Target, a phage virion morphogenesis protein from Loktanella sp. 3ANDIMAR09 (possibly a single domain): MQRRLNALEDAQPLMAALAIDQQERVRDRFVDQEGPGRRPWTPLSPVTIEKREKDGLIPIRILSARGDLAGSITYRTDGRGFTIGTDGAVADYAAIHQFGGKAGRGKKVEIPARPFLGFDDQDLEILQEELIDWLENP

Starting design, an 89-residue minibinder: EEVFKAELEESKEPPEDSSEDSEYPFITGRISKDKNGIKIEIDDDIGYGNENKYPPKRRIRLKVVAKSAEDLKEYFKKNAKIFLELLKQ

Backbone model:
């Protein structure tokens, strides 16, 4: 007679659902050009807009020259948890835009924060709904 | 209460098709069971896994221990306002 592991084995579908929801919400922030809490990202400076127009980088969208960043948003689950993040190929690039900071040679370029990762009040509502449903439908 | 800060080392150009394996987990969730019920932990600690490159950040943690859906509903009913205030910091 062998006992099966109970709720922890059953949590994989919950972890996957939570991770997939978070990944989708993070990627939507690139479409909507806003951070957690629907806070709009800092607009591009007029100097940057003029440079992109001169260089033929059109249409002008915030973080569009980094289209690989949105695509790098990944999730993992391990049966008892999940993680949302970026893959290693773009990790430092992602971090400077998430947090803001100084970049370039000698750290001479100031990059404003344009967060795309973060937990907001809508995420809390989704979490609550999914946890309750999971507990009620074992 | 810490202000969120990030400092990056002097940067190289963004990587192209690098096979670098380092990752930055930004939001993590864990679920476990103990004698008091189901424990769920959500950790919104951007930069947690790379402290050498990013200074420690303020964390927002949700820890819930519940024996049933009813307990969980009561927990969120009592604590939602507190968590929403923490998220607004």
């Amino acid at each position: 007679m062998q006992r099966r592991l109970n709720a922890l084995e059953d949590a994989q579908p919950l972890m996957a659902a939570l991770a997939i929801d978070q990944q989708e919400r993070v990627r939507d922030r690139f479409v909507d050009q806003e951070g957690p809490g629907r806070r709009p990202w800092t607009p591009l400076s007029p100097v940057t807009i003029e440079k992109r127009e001169k260089d033929g980088l059109i249409p002008i969208r915030i973080l569009s020259a980094r289209g690989d960043l949105a695509g790098s948003i990944t999730y993992r689950t391990d049966g008892r948890g999940f993680t949302i993040g970026t893959d290693g190929a773009v990790a430092d690039y992602a971090a400077i835009h998430q947090f803001g900071g100084k970049a370039g040679r000698g750290k001479k370029v100031e990059i404003p924060a344009r967060p795309f990762l973060g937990f907001d009040d809508q995420d809390l509502e989704i979490l609550q709904e999914e946890l309750i449903d999971w507990l009620e439908n074992p | 209460e810490e202000v969120f800060k990030a400092e990056l080392e002097e940067s190289k150009e963004p990587p192209e098709d690098s096979s670098e394996d380092s990752e930055y987990p930004f939001i993590t969730g864990r679920i476990s069971k103990d004698k008091n019920g189901i424990k769920i932990e959500i950790d919104d600690d951007i930069g947690y896994g790379n402290e050498n490159k990013y200074p420690p950040k303020r964390r927002i943690r949700l820890k819930v221990v519940a024996k049933s859906a009813e307990d969980l509903k009561e927990y969120f009913k009592k604590n939602a306002k507190i968590f929403l205030e923490l998220l607004k910091q």

The site spans several target helices, a strand around Phe82 and a loop around Phe119. Every structure and binding effect described here is computed, not measured. Each step mutates the reference, meaning the best design so far. That is initially the starting design, which has no reliable modelled placement on the target. Residues belong to the binder unless assigned to the target.

Problem 1. Could I27M and Y54F give the binder a tighter hold?

Solution. No, the predicted hold stays similar. Ile27 in strand 2 becomes a more flexible methionine, and the loop residue Tyr54 loses its hydroxyl. Neither design docks convincingly, so there are no contacts to compare, and the reference stays.

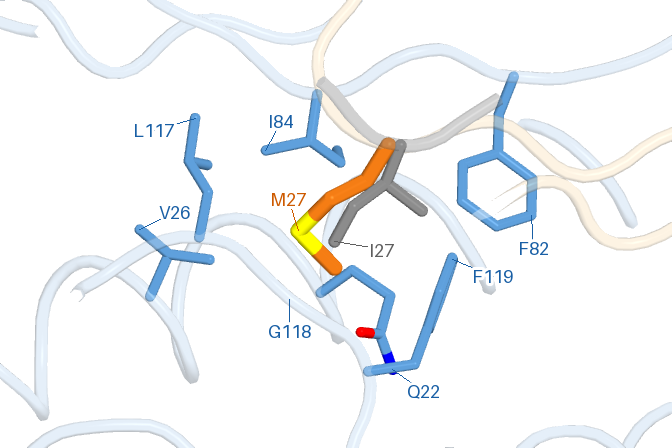
I27M near the target's Phe82, Ile84 and Phe119, with the old side chain gray, the new one orange and target residues blue. Here and below, any dashes link polar atoms that lie close in one sampled model; the description keeps to bonds found in a majority of the models.

Problem 2. Do S11R and A80K make the binder stickier?

Solution. Yes, it is predicted to be stickier, and it now has a defined pose. Lys80 in helix 1 forms a salt bridge with the target's Glu125, which alanine could not do. Arg11 in strand 1 finds no lasting partner. The charge pair is a plausible explanation, though neither mutation is tested alone. This variant becomes the reference.

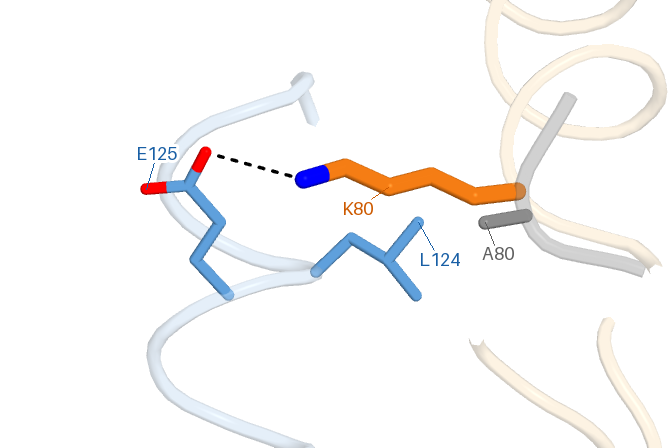
A80K with the target's Leu124 and Glu125.

Problem 3. Do F26L and G29Q disrupt association with the target?

Solution. Yes, modelled association is disrupted, and the pose becomes uncertain. In the reference, which we keep, Phe26 rests against the target's Thr83, and Gly29 forms a backbone hydrogen bond with the target's Phe82. Both lie in strand 2. Glutamine may crowd this strand pairing, or leucine may cover less surface than the ring.

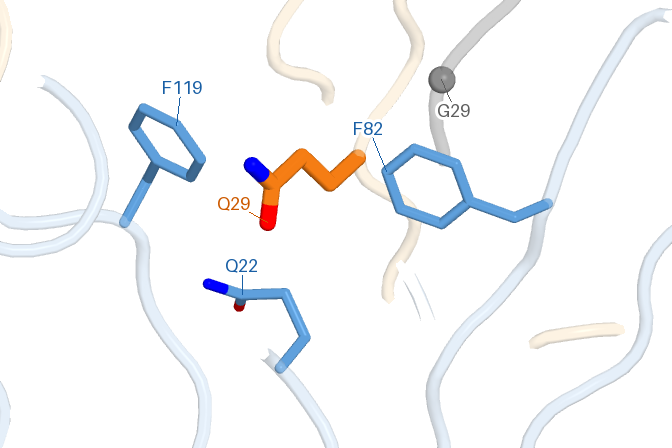
G29Q, laid onto the earlier pose, with the target's Gln22, Phe82 and Phe119.

Problem 4. Is the E23N, F76N variant a downgrade from the reference?

Solution. No, it is predicted to be a lateral move. Position 23 in strand 2 has no consistent contact either way. In helix 1, Asn76 gives up the phenylalanine's contacts with the target's Leu124 and Gln128. New contacts may compensate: Ile40, Leu62 and Leu72 engage the target's Leu127, Leu124 and Gln128, respectively. The reference stays.

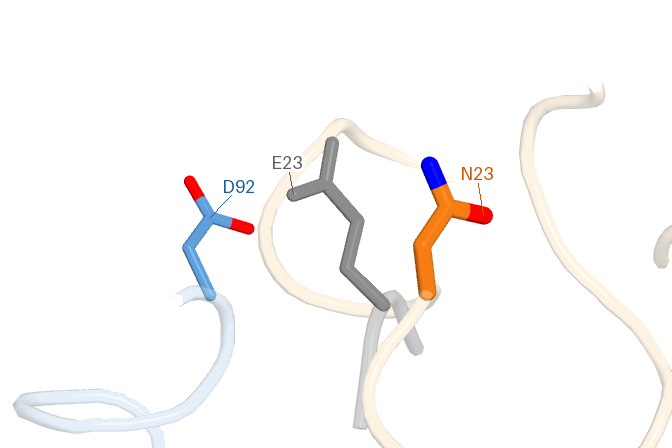
E23N with the target's Asp92.

Problem 5. Up, down or flat: binding after F26Y and L62Y?

Solution. Flat, by prediction. Tyr26 keeps an aromatic ring against the target's Thr83. In strand 4, Leu62 only grazes the target's Leu124, whereas Tyr62 lies against the target's Phe119. Pro25 also reaches the target's Ala95. The added contacts bring no clear benefit, and the reference stays.

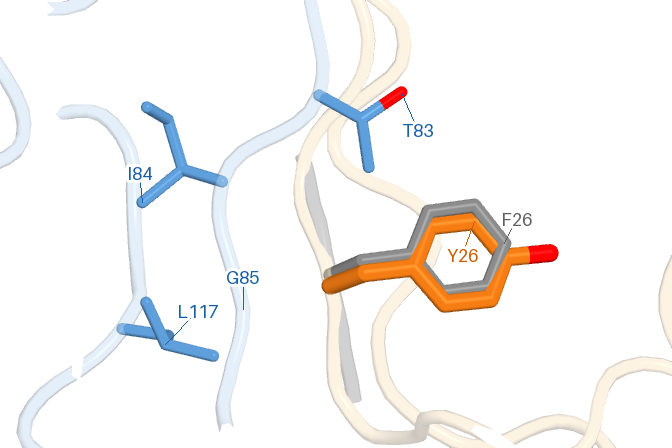
F26Y with the target's Thr83, Ile84 and Gly85.

Problem 6. If we introduce G29H and L84I, does binding go down?

Solution. Yes, predicted binding drops, and the placement is no longer dependable. Histidine adds bulk where Gly29 pairs with the target's Phe82, which may obstruct close approach. Leu84 in helix 1 contacts the target's Asp121 and Leu124, and isoleucine, branched next to the backbone, generally suits helices less well. Either could matter. We keep the reference.

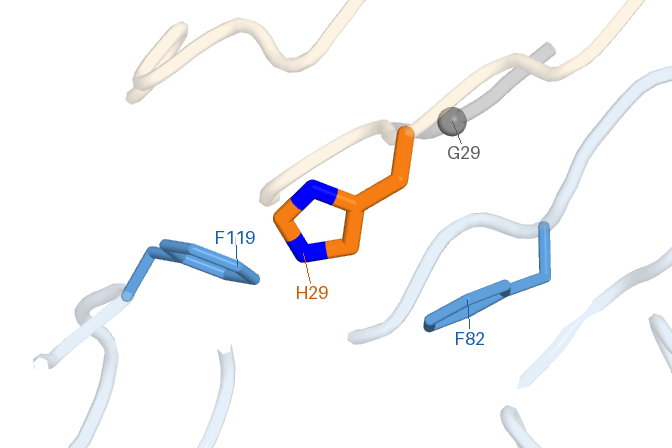
G29H with the target's Phe82 and Phe119.

Problem 7. Could I31E and G47R give the binder a tighter hold?

Solution. No, the predicted hold is far looser, with no settled pose. Ile31 in strand 2 nestles among the target's Leu8, Ala11, Met15 and Trp134, while contacting the target's Arg80 and hydrogen bonding to its backbone. Burying glutamate in this mostly oily pocket is probably costly. Arginine also adds bulk and charge in strand 3, where Gly47 skims the target's Phe99. Neither is kept.

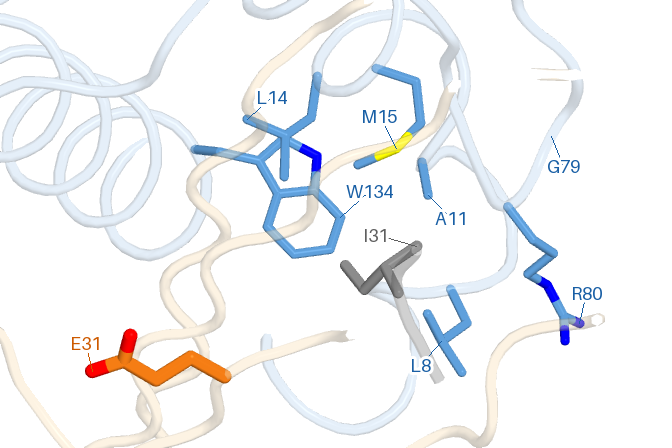
I31E, laid onto the earlier pose, with the target's Leu8, Met15 and Trp134.

Problem 8. Do P25L and I40K make the binder stickier?

Solution. No, it is predicted to be much less sticky, and it fails to dock reliably. Pro25 in strand 2 sits against the target's Gln98 and Leu117, and Ile40 in strand 3 against the target's Leu131. Leucine removes proline's backbone constraint, while lysine brings charge to a hydrophobic contact. Both are plausible costs, and the reference stays.

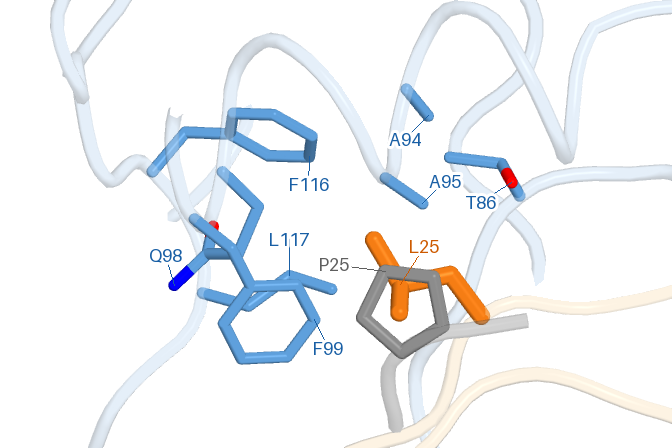
P25L with the target's Ala95, Gln98, Phe99 and Leu117.

Problem 9. Do K67N and L72N disrupt association?

Solution. Yes, computed association is disrupted, leaving the pose in doubt. The loop residue Lys67 has no regular partner, but Leu72 in helix 1 covers the target's Leu131 and Ile132. Polar asparagine is a poor match for those side chains, making L72N the likelier cause. We keep the reference.

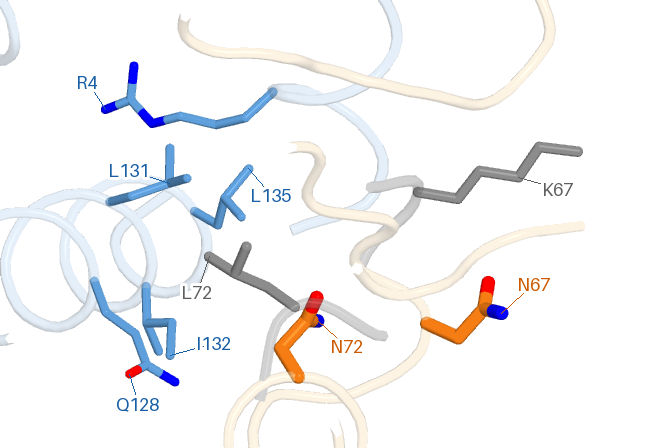
L72N and K67N with the target's Arg4, Leu131, Ile132 and Leu135.

Problem 10. Is the T28V, K67Y variant a downgrade?

Solution. Yes, it is a predicted downgrade, without a trustworthy pose. Thr28 in strand 2 touches the target's Thr83. Valine has a similar shape but no hydroxyl, so polarity may matter here. However, the ring added at position 67 could also contribute, even though Lys67 has no persistent contact. The reference stays.

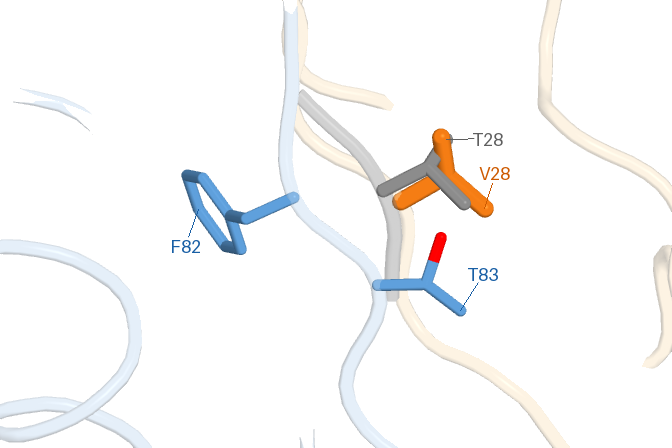
T28V with the target's Phe82 and Thr83.

Problem 11. Up, down or flat: binding after T28S and D44F?

Solution. Up, by a large predicted margin. Ser28 preserves both a hydroxyl and the contact with the target's Thr83. In strand 3, Asp44 touches the target's Gly118 and Phe119 and hydrogen bonds to the latter's backbone. Phe44 trades that bond for hydrophobic contact with the target's Phe119 and Leu127. Replacing a charge with a ring on this oily surface probably helps, although the mutations are not separated.

Elsewhere, Ile27 gains the target's Gln22 and Ile84, while Ile31, Ile40 and Ile42 each give up some contact. This variant becomes the reference.

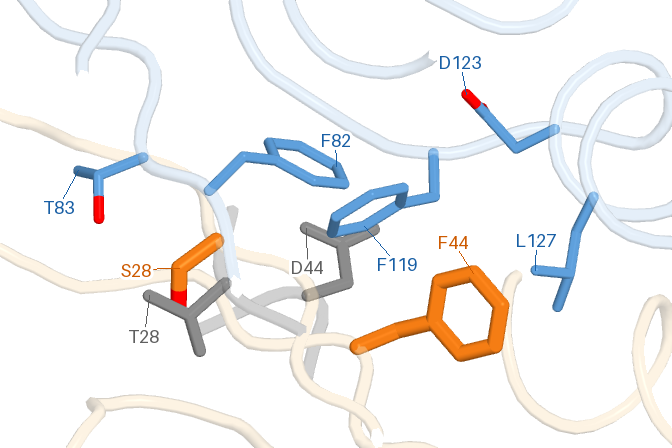
D44F and T28S, with the old binder laid onto the new pose, beside the target's Thr83, Phe119 and Leu127.

Problem 12. If we introduce G29Y and K73T, does binding go down?

Solution. Yes, modelled binding drops. Tyr29 retains the backbone bond to the target's Phe82 and adds contact with that residue and the target's Phe119. Yet the pose shifts, and Ile27 loses the target's Gln22, Ile84 and Phe119, suggesting that the ring fits at a neighbor's expense. In helix 1, Thr73 only brushes the target's Ile132, which Lys73 lies against. We keep the reference.

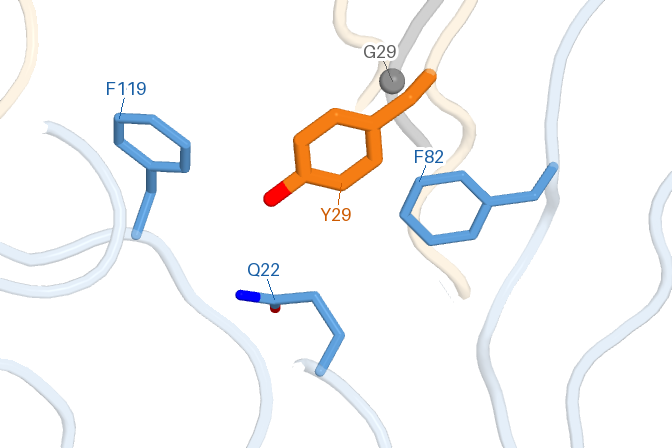
G29Y with the target's Gln22, Phe82 and Phe119.

Problem 13. Could I31L and K67R give the binder a tighter hold?

Solution. No, the predicted hold is looser. Leu31 keeps the target's Met15 and the backbone bond to the target's Arg80, but exchanges the target's Leu8 and Leu131 for Trp134. Arg67 loses the lysine's faint contact with the target's Leu5. Other contacts come and go. The pocket at position 31 may select for shape as well as hydrophobicity. The reference stays.

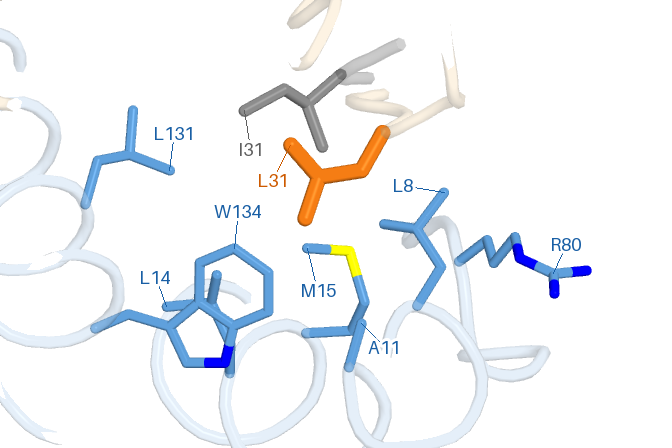
I31L with the target's Leu8, Met15, Leu131 and Trp134.

Problem 14. Do D45E and K67E make the binder stickier?

Solution. No, it is predicted to be far less sticky. In strand 3, Glu45 loses the aspartate's marginal contact with the target's Phe119. Reversing the charge at position 67 swaps a light touch on the target's Leu5 for one on its Gln2. Ile27, Ile31 and Lys33 also lose contacts, but these changes do not clearly explain so large a drop. Neither mutation is kept.

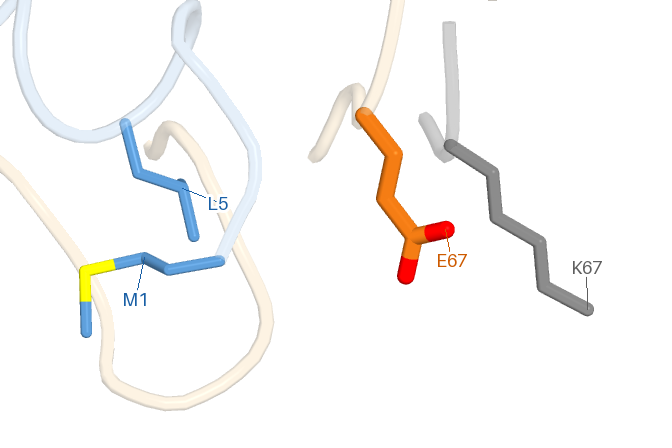
K67E with the target's Met1 and Leu5.

Problem 15. Do E23P and I46A disrupt association?

Solution. Yes, predicted association is severely disrupted. Like Glu23, Pro23 just reaches the target's Ala91, Asp92 and Ala95. Ala46 in strand 3 still meets the target's Phe99, as Ile46 does. With these partners unchanged and mixed shifts elsewhere, the contacts explain little. Proline may strain the strand, or alanine may bury too little surface. The reference stays.

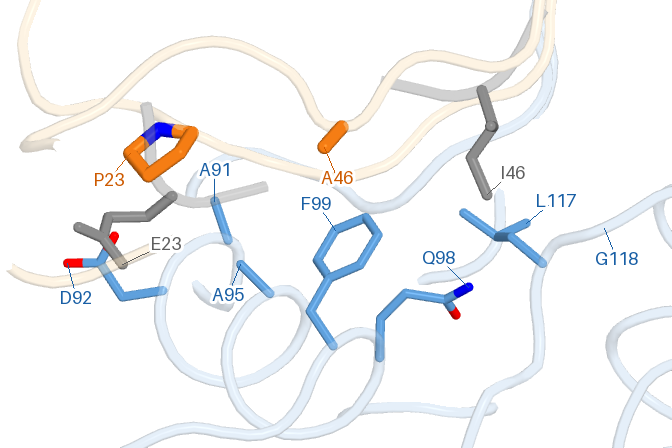
E23P and I46A with the target's Asp92, Ala95 and Phe99.

Problem 16. Is the L72F, L87Q variant a downgrade?

Solution. No, it is a predicted upgrade. Leu72 contacts the target's Leu131, whereas Phe72 spans its Leu131, Ile132 and Leu135. Also in helix 1, Gln87 replaces the leucine's contacts with the target's Phe119 and Asp120, touching the target's Gly118 and hydrogen bonding to the backbone of its Phe119. Wider hydrophobic coverage and a polar partner for the loop may both help, despite some losses along strand 2. This variant becomes the reference.

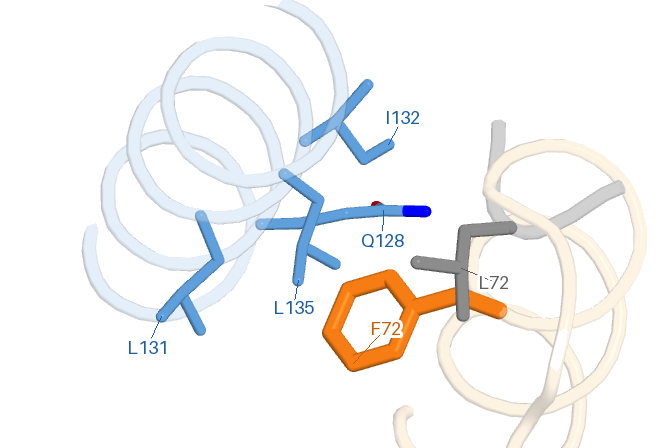
L72F with the target's Leu131, Ile132 and Leu135.

Problem 17. Up, down or flat: binding after S28D and E51D?

Solution. Flat, as computed. Asp28 hydrogen bonds to the target's Thr83, where Ser28 simply rests against it. The loop residue at position 51 remains in slight contact with the target's Arg76. Tyr24 gains a hydrogen bond to the target's Asp92, but new bonds need not help when they displace bonds to water. The reference stays.

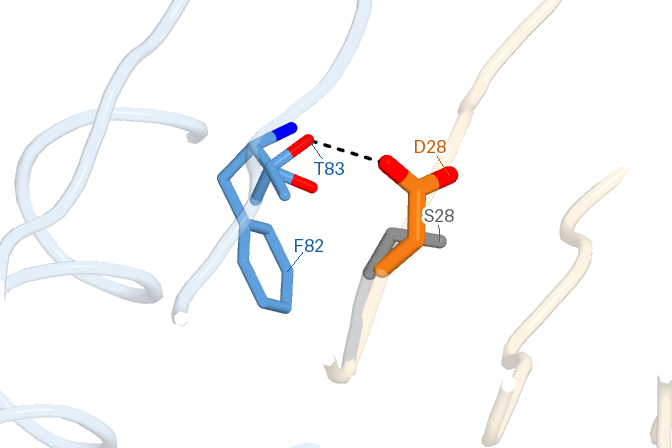
S28D with the target's Phe82 and Thr83.

The best design comes from step 16 and carries S11R, A80K, T28S, D44F, L72F and L87Q. It has a confidently modelled interface and is predicted to bind far better than the start.

Final design: EEVFKAELEERKEPPEDSSEDSEYPFISGRISKDKNGIKIEIDFDIGYGNENKYPPKRRIRLKVVAKSAEDFKEYFKKNKKIFLELQKQ

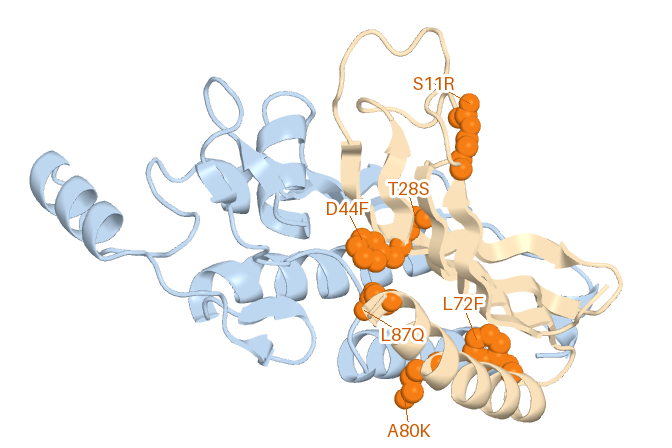
The final complex, with the target pale blue, the binder pale orange and side chains that differ from the start as orange spheres.

Because mutations come in pairs, preferences at single positions remain inferences. The predictions favor a binder strand whose backbone at Ile27, Gly29 and Ile31 pairs with the target's Ile84, Phe82 and Arg80. Along it, they favor proline at 25, an aromatic ring at 26, a small polar side chain at 28, glycine at 29 and isoleucine in the pocket at 31.

They also favor hydrophobic coverage: Ile40, Ile42, Phe44 and Ile46 over the target's Leu131, Leu127, Phe119 and Phe99, and Phe72 against its Leu131, Ile132 and Leu135. Polar groups suit places with a partner, such as Gln87 at the backbone of the target's Phe119, and Lys80, whose salt bridge in the final model is to the target's Asp121.

The predictions argue against bulk at 29, charge at 31 or 40, and a small polar residue at 72. Lys67 is worth keeping too, since every variant that replaces it fares worse, although its contacts do not show why.